Scientist: The target is a cytoplasmic protein from Enterobacterales.

Target sequence: MIKFQDFRKRYSEVLKVEDEEKKSFQKVAGMIVRHFESSLDLEYSQYPVTFSGNPAENNILLSYVFIATEKGGRHVELKALRPDKKGALSFYVCLTVDKSTMSYPKRTLYARLSLRCNGDGFTVTVGEEAIETDLSKYPTEAELAAISEATKHVMLIELGSDAPKRKY

Starting minibinder: GLRREYEKLKALFKAQPSLQAVGNYFEDQYEKIMADPDVSPEEIEAFRKLMRAAARFAKRIDREIRAAQ

Predicted structure:
Amino acid sequence: MIKFQDFRKRYSEVLKVEDEEKKSFQKVAGMIVRHFESSLDLEYSQYPVTFSGNPAENNILLSYVFIATEKGGRHVELKALRPDKKGALSFYVCLTVDKSTMSYPKRTLYARLSLRCNGDGFTVTVGEEAIETDLSKYPTEAELAAISEATKHVMLIELGSDAPKRKY
Amino acid sequence: GLRREYEKLKALFKAQPSLQAVGNYFEDQYEKIMADPDVSPEEIEAFRKLMRAAARFAKRIDREIRAAQ
């Protein structure tokens, strides 16, 4: 005879499986973001924001590369990423651009990525017009590089679309 | 109060797209302070001082960007 405690045990099992799936997505997202950041050959991973005009005082450090859950959104940690009801994990890879670490204006570029399970690996969709590529169970350098370059292309298109089409 | 000071700062950062990441940093810090029942008056005053410094910074950056245009 099925009792309430049987429902509780099953629910706990379902939550555990969901947590493991979530962590798997977060791990792969981390590999993608780390590769993207590394592929840029940044001089510095962070830039200072100095409030007083004295570089030695009252500053914070902000990352050039980060992730967000929405376009224009704030930096989130990988652990905040959740798959949707259809089992896809969507997030933005974000890049700050400037002329130098201390200069303004600065611009943040956003590229949407979506991960979906595909056998033992993943299908990765980059951008709104959605270049699909595969990641194997143990992602290779070539697989990660393809995603990094697609992400950069999406960001370059965004950057170009905000500039005047013809300069005088 | 603290909320009103934060809302003024938020509006200032929202007006300058180049400062979006700084604005996001202050939103995170504000939410942490408001969610923490154990925050001390000293911590609140330090945050107020930081917000005032950030407001001056935002106005300076806005002037620099406008001067370059």

Colleague: All the structures and binding outcomes here are computed by a model, and none is measured.

Scientist: What does Gln20Ile, in the binder's second helix, do?

Colleague: Predicted binding is essentially unchanged, so the starting design remains the current lead. Gln20 hydrogen-bonds to the target's Gly72 backbone and Tyr110, while isoleucine only grazes that area. Binder Glu27 gains packing against target Arg74, which may offset the loss.

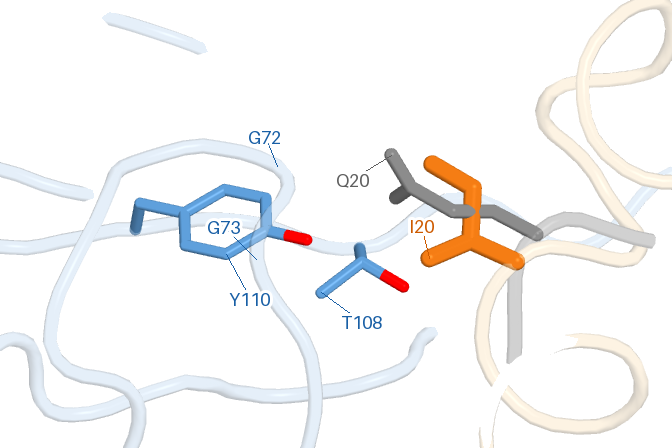
Gln20Ile, with the old side chain gray, the new one orange, and target Gly72, Gly73, Thr108 and Tyr110 blue. The close-ups each come from a single predicted structure, whose polar contacts are dashed; the text follows the consensus of the predictions, so the two can differ.

Scientist: And Ala21Gln + Asn24Phe, in the same helix?

Colleague: That mutant is predicted to bind far worse. Originally, Ala21 brushes target Tyr47 and Leu62, and Asn24 rests against target Arg74. The model cannot place the mutant reliably, and this pair alone doesn't tell us which mutation is responsible.

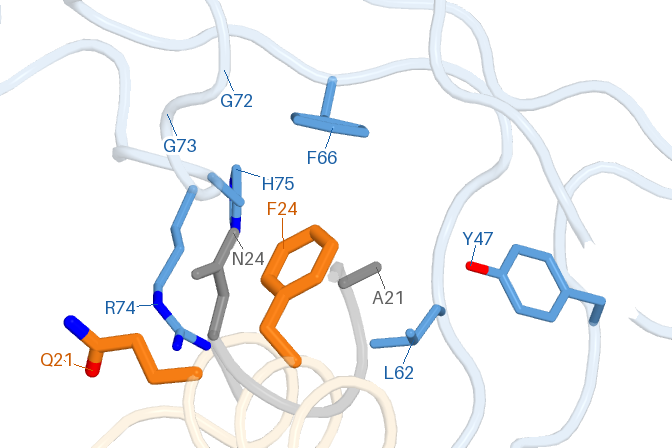
Ala21Gln + Asn24Phe near target Tyr47, Leu62, Phe66 and Arg74.

Scientist: What about Asn24Phe alone?

Colleague: Predicted affinity falls sharply, again without a dependable bound structure. Replacing the small polar residue beside target Arg74 with an aromatic ring is enough to set the starting design back, though there are no new contacts to show why.

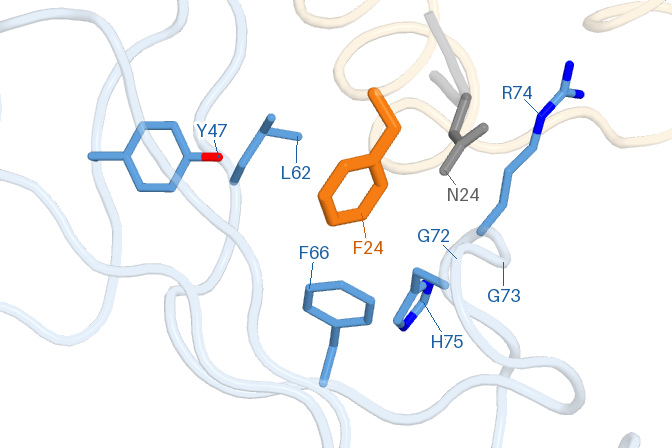
Asn24Phe with target Phe66, Gly72, Gly73, Arg74 and His75.

Scientist: How does Phe26Val, also in helix 2, fare?

Colleague: Predicted binding stays about level, and the mutation isn't kept. Phe26 lies against target Phe51, whereas the shorter valine makes no lasting contact. The ring seems dispensable here, perhaps because other binder residues also cover Phe51.

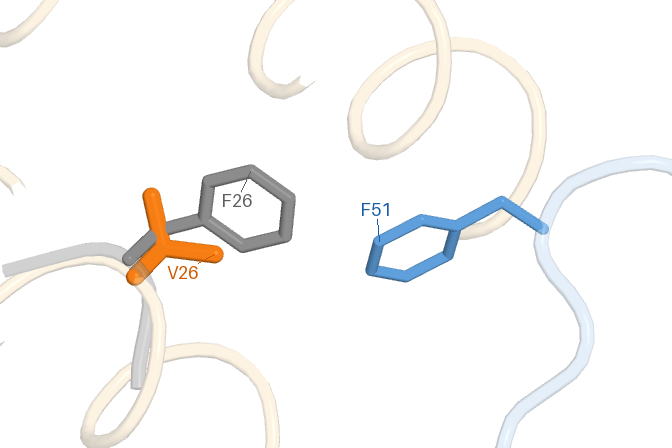
Phe26Val beside target Phe51.

Scientist: What happens with Val22Trp + Asn24His?

Colleague: The pair is predicted to weaken binding. Tryptophan keeps valine's contacts with target Val49 and Phe51, reaches Ile60 and Leu62, and hydrogen-bonds to Tyr104. Histidine stays against target Arg74, adding Gly73 and a hydrogen bond to the Gly72 backbone. However, binder Ile65 loses target Tyr104. The extra bulk on helix 2 may disturb the fit of helix 3, but neither mutation can be singled out.

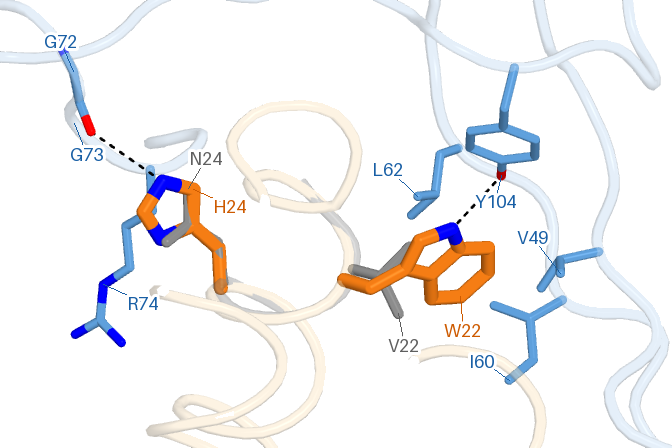
Val22Trp + Asn24His among target Val49, Ile60, Leu62, Gly72, Arg74 and Tyr104.

Scientist: And Leu19Lys, in the loop before helix 2?

Colleague: It is much less likely to bind, by the model. Leu19 sits against target Tyr104, and with lysine no convincing complex emerges. A charged tip is probably a poor substitute for a branched hydrocarbon against that ring.

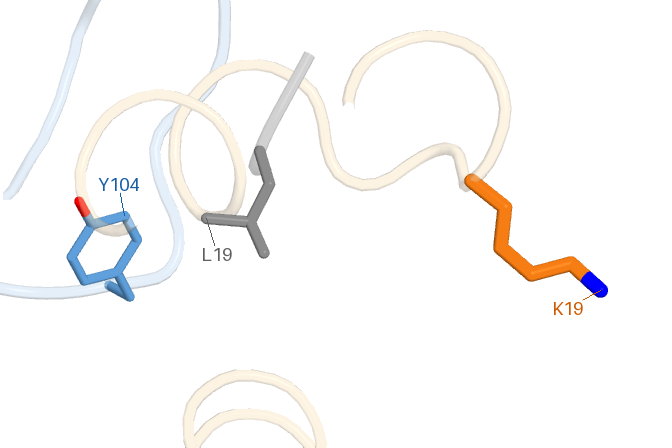
Leu19Lys overlaid on the current lead's pose, beside target Tyr104.

Scientist: What does Ile65Ala do in helix 3?

Colleague: Predicted binding is greatly reduced. Ile65 covers target Tyr104 and Pro105, and the mutant has no trustworthy placement. Alanine is presumably too short to cover them, which again suggests that this target loop needs nonpolar partners.

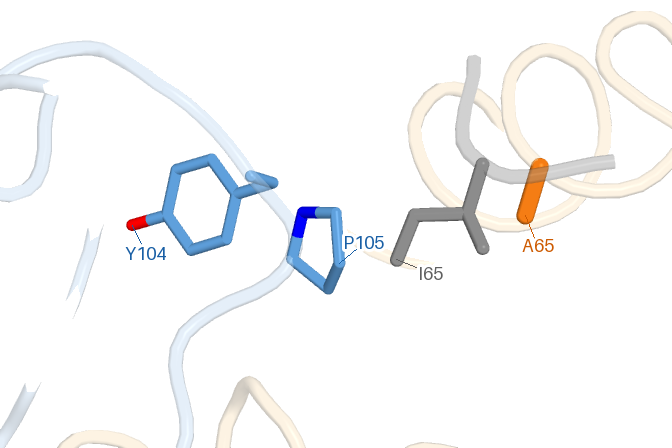
Ile65Ala superimposed on the current lead's pose, with target Tyr104 and Pro105.

Scientist: How about Asn24Phe + Asp36Asn?

Colleague: This mutant is predicted to bind better and becomes the current lead. Phe24 lies along target Gly73 as well as Arg74, while binder Gln20 loses its packing against target Gly72 and its hydrogen bond to Tyr110. A flat ring can suit exposed glycine backbone and an arginine side chain, yet Asn24Phe alone fares very badly. The difference is Asp36Asn, which removes a negative charge from a binder loop. Neither residue at position 36 touches the target steadily, so the contacts don't explain the rescue.

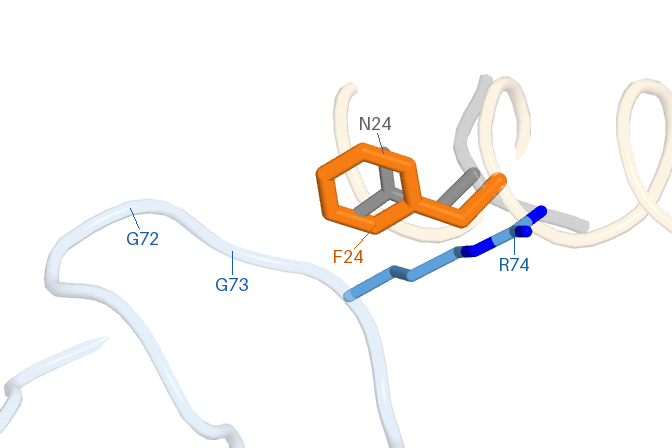
Asn24Phe beside target Gly72, Gly73 and Arg74.

Scientist: What does Ala21Gln do on that background?

Colleague: Predicted affinity rises, and the mutation is carried forward. Where alanine only skims target Tyr47 and Leu62, glutamine reaches Phe66 and hydrogen-bonds to Tyr110, both on target strands. Its length and polar tip appear to suit that site. The earlier setback with Ala21Gln + Asn24Phe may therefore reflect Phe24 without Asn36.

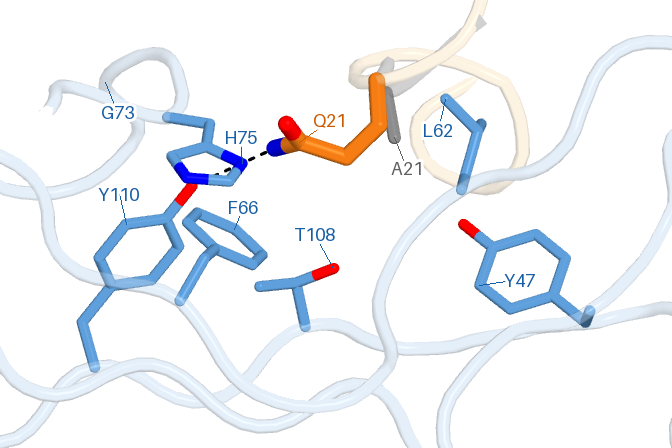
Ala21Gln among target Tyr47, Leu62, Phe66 and Tyr110.

Scientist: And Ala54Phe, in helix 3?

Colleague: It is predicted to bind worse than the current lead. Alanine already meets target Phe51, and phenylalanine adds Val49 and Ile60. Binder Ala53 gains contact with Phe51, but binder Val22 and Phe26 lose it. The large ring seems to crowd out its neighbours on helix 2.

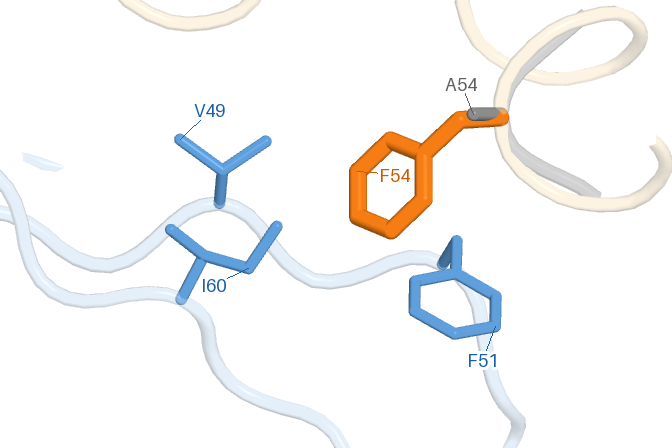
Ala54Phe with target Val49, Phe51 and Ile60.

Scientist: What comes of Ala46Lys, earlier in that helix?

Colleague: Predicted affinity hardly moves, so the current lead stands. Neither side chain has a persistent target contact, which probably explains why the added charge is tolerated.

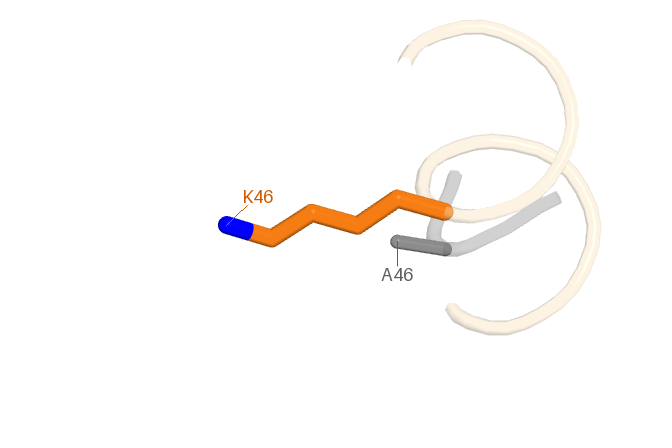
Ala46Lys, with no target residue near enough to draw.

Scientist: What about Phe26Leu + Glu31Gln, both in helix 2?

Colleague: Predicted binding drops steeply. In the current lead, Phe26 touches target Phe51, and Glu31 only just reaches target Arg74. The mutant gives no reliable complex. Altered packing or weaker attraction to the arginine could matter, but the two effects can't be separated.

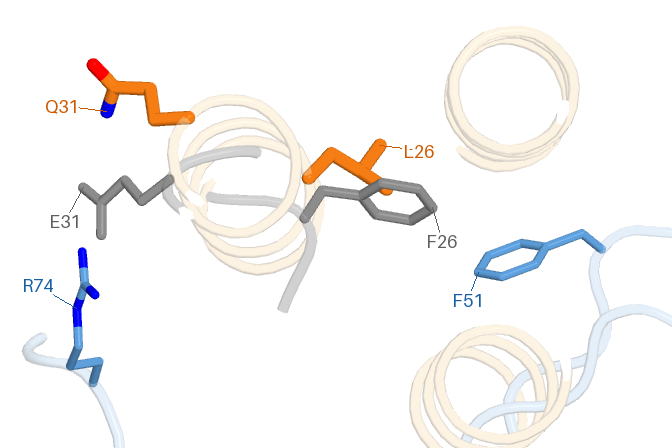
Phe26Leu + Glu31Gln laid over the current lead's pose, with target Phe51 and Arg74.

Scientist: And Ser18Asp, in the loop leading into helix 2?

Colleague: The mutation is predicted to weaken binding. Serine nestles against target Pro105 and Lys106 and hydrogen-bonds to the Lys106 backbone. Aspartate retains only Pro105. Despite the nearby positive lysine, the site seems to prefer a small hydroxyl that can pair with backbone.

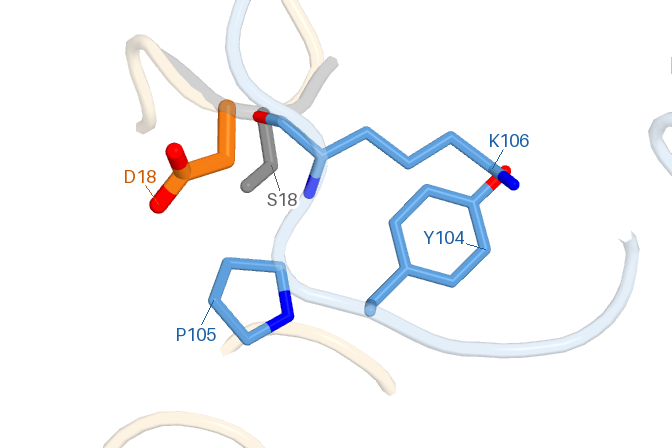
Ser18Asp near target Tyr104, Pro105 and Lys106.

Scientist: How does Phe26Val fare in the current lead?

Colleague: Predicted binding is improved, and this mutant takes over as the current lead. Valine now touches target Phe51, as phenylalanine does, whereas in the starting background it has no steady contact and makes little difference. The intervening mutations may seat the helix so that a compact side chain fits better.

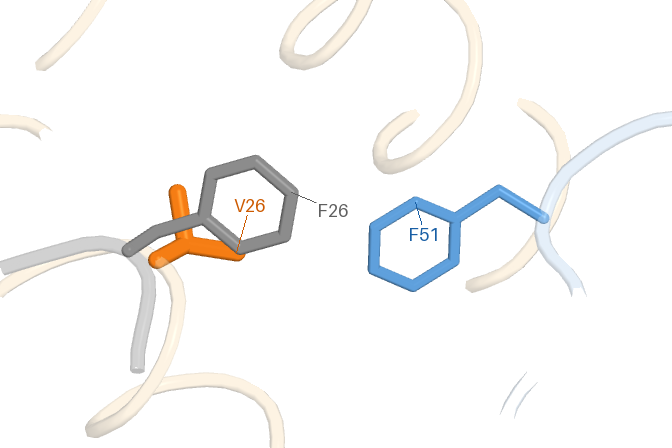
Phe26Val next to target Phe51.

Scientist: What does Gln21Thr do?

Colleague: It is predicted to bind far worse. Threonine still touches target Phe66, but hydrogen-bonds to Tyr47 instead of Tyr110. Binder Gln20, which has regained its bond to Tyr110 in the current lead, loses it too. Reaching Tyr110 appears to be worth much more than the replacement bond.

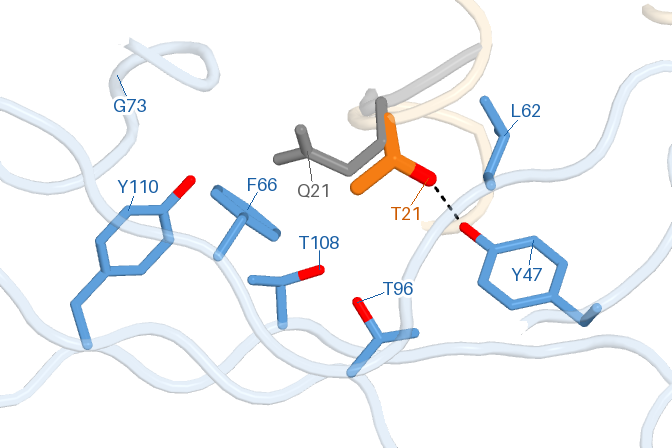
Gln21Thr among target Tyr47, Leu62, Phe66 and Tyr110.

Scientist: And Leu19Tyr + Gln20Ser, where the loop joins helix 2?

Colleague: Predicted affinity falls, so neither is kept. Tyrosine makes only glancing contact with target Tyr104, where leucine fits against it. Serine gives up glutamine's hydrogen bonds to target Gly72 and Tyr110. Binder Gln21 gains bonds to the backbone of target Gly73 and His75, apparently without compensating. Either mutation could be responsible.

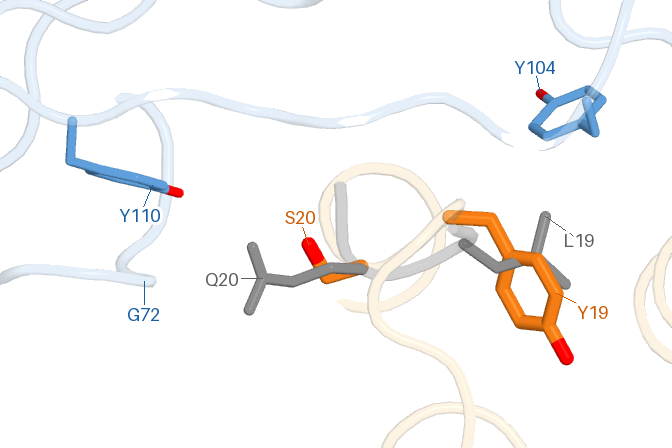
Leu19Tyr + Gln20Ser with target Gly72, Tyr104 and Tyr110.

Scientist: Which design is best overall?

Colleague: The one carrying Ala21Gln + Asn24Phe + Phe26Val + Asp36Asn. It is predicted to bind far better than the start, and its interface is modelled with confidence.

Final sequence: GLRREYEKLKALFKAQPSLQQVGFYVEDQYEKIMANPDVSPEEIEAFRKLMRAAARFAKRIDREIRAAQ

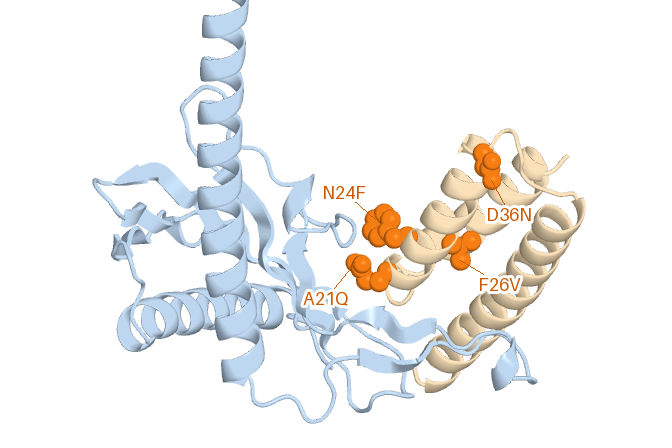
The whole final complex, with the target pale blue, the binder pale orange, and side chains that differ from the start as orange spheres.

Scientist: So what does this target want from a binder?

Colleague: The predictions favor nonpolar cover for two patches. Around target Val49 and Phe51, that comes from binder Val22, Val26, Leu50, Ala53, Ala54 and Phe57, with Tyr25 on nearby target Ile60. Around target Tyr104 and Pro105, it comes from binder Leu19, Phe57, Ile61 and Ile65.

They also favor polar groups of suitable reach: a small serine at binder position 18 for the target's Lys106 backbone, and a long glutamine at 21 for target Tyr110. Binder Gln20 bonds there too, although isoleucine is tolerated in the starting design. Target Arg74 forms salt bridges with binder Glu27, Asp28 and Glu31 and lies against binder Phe24, whose ring is favored only in designs that also carry Asn36.

The changes to avoid, by the model, are lysine at binder position 19, aspartate at 18, shorter side chains at 21 or 65, and a bulky ring at 54. Extra contacts do not guarantee better predicted binding, and a mutation's value can change with the rest of the binder, as positions 24 and 26 show.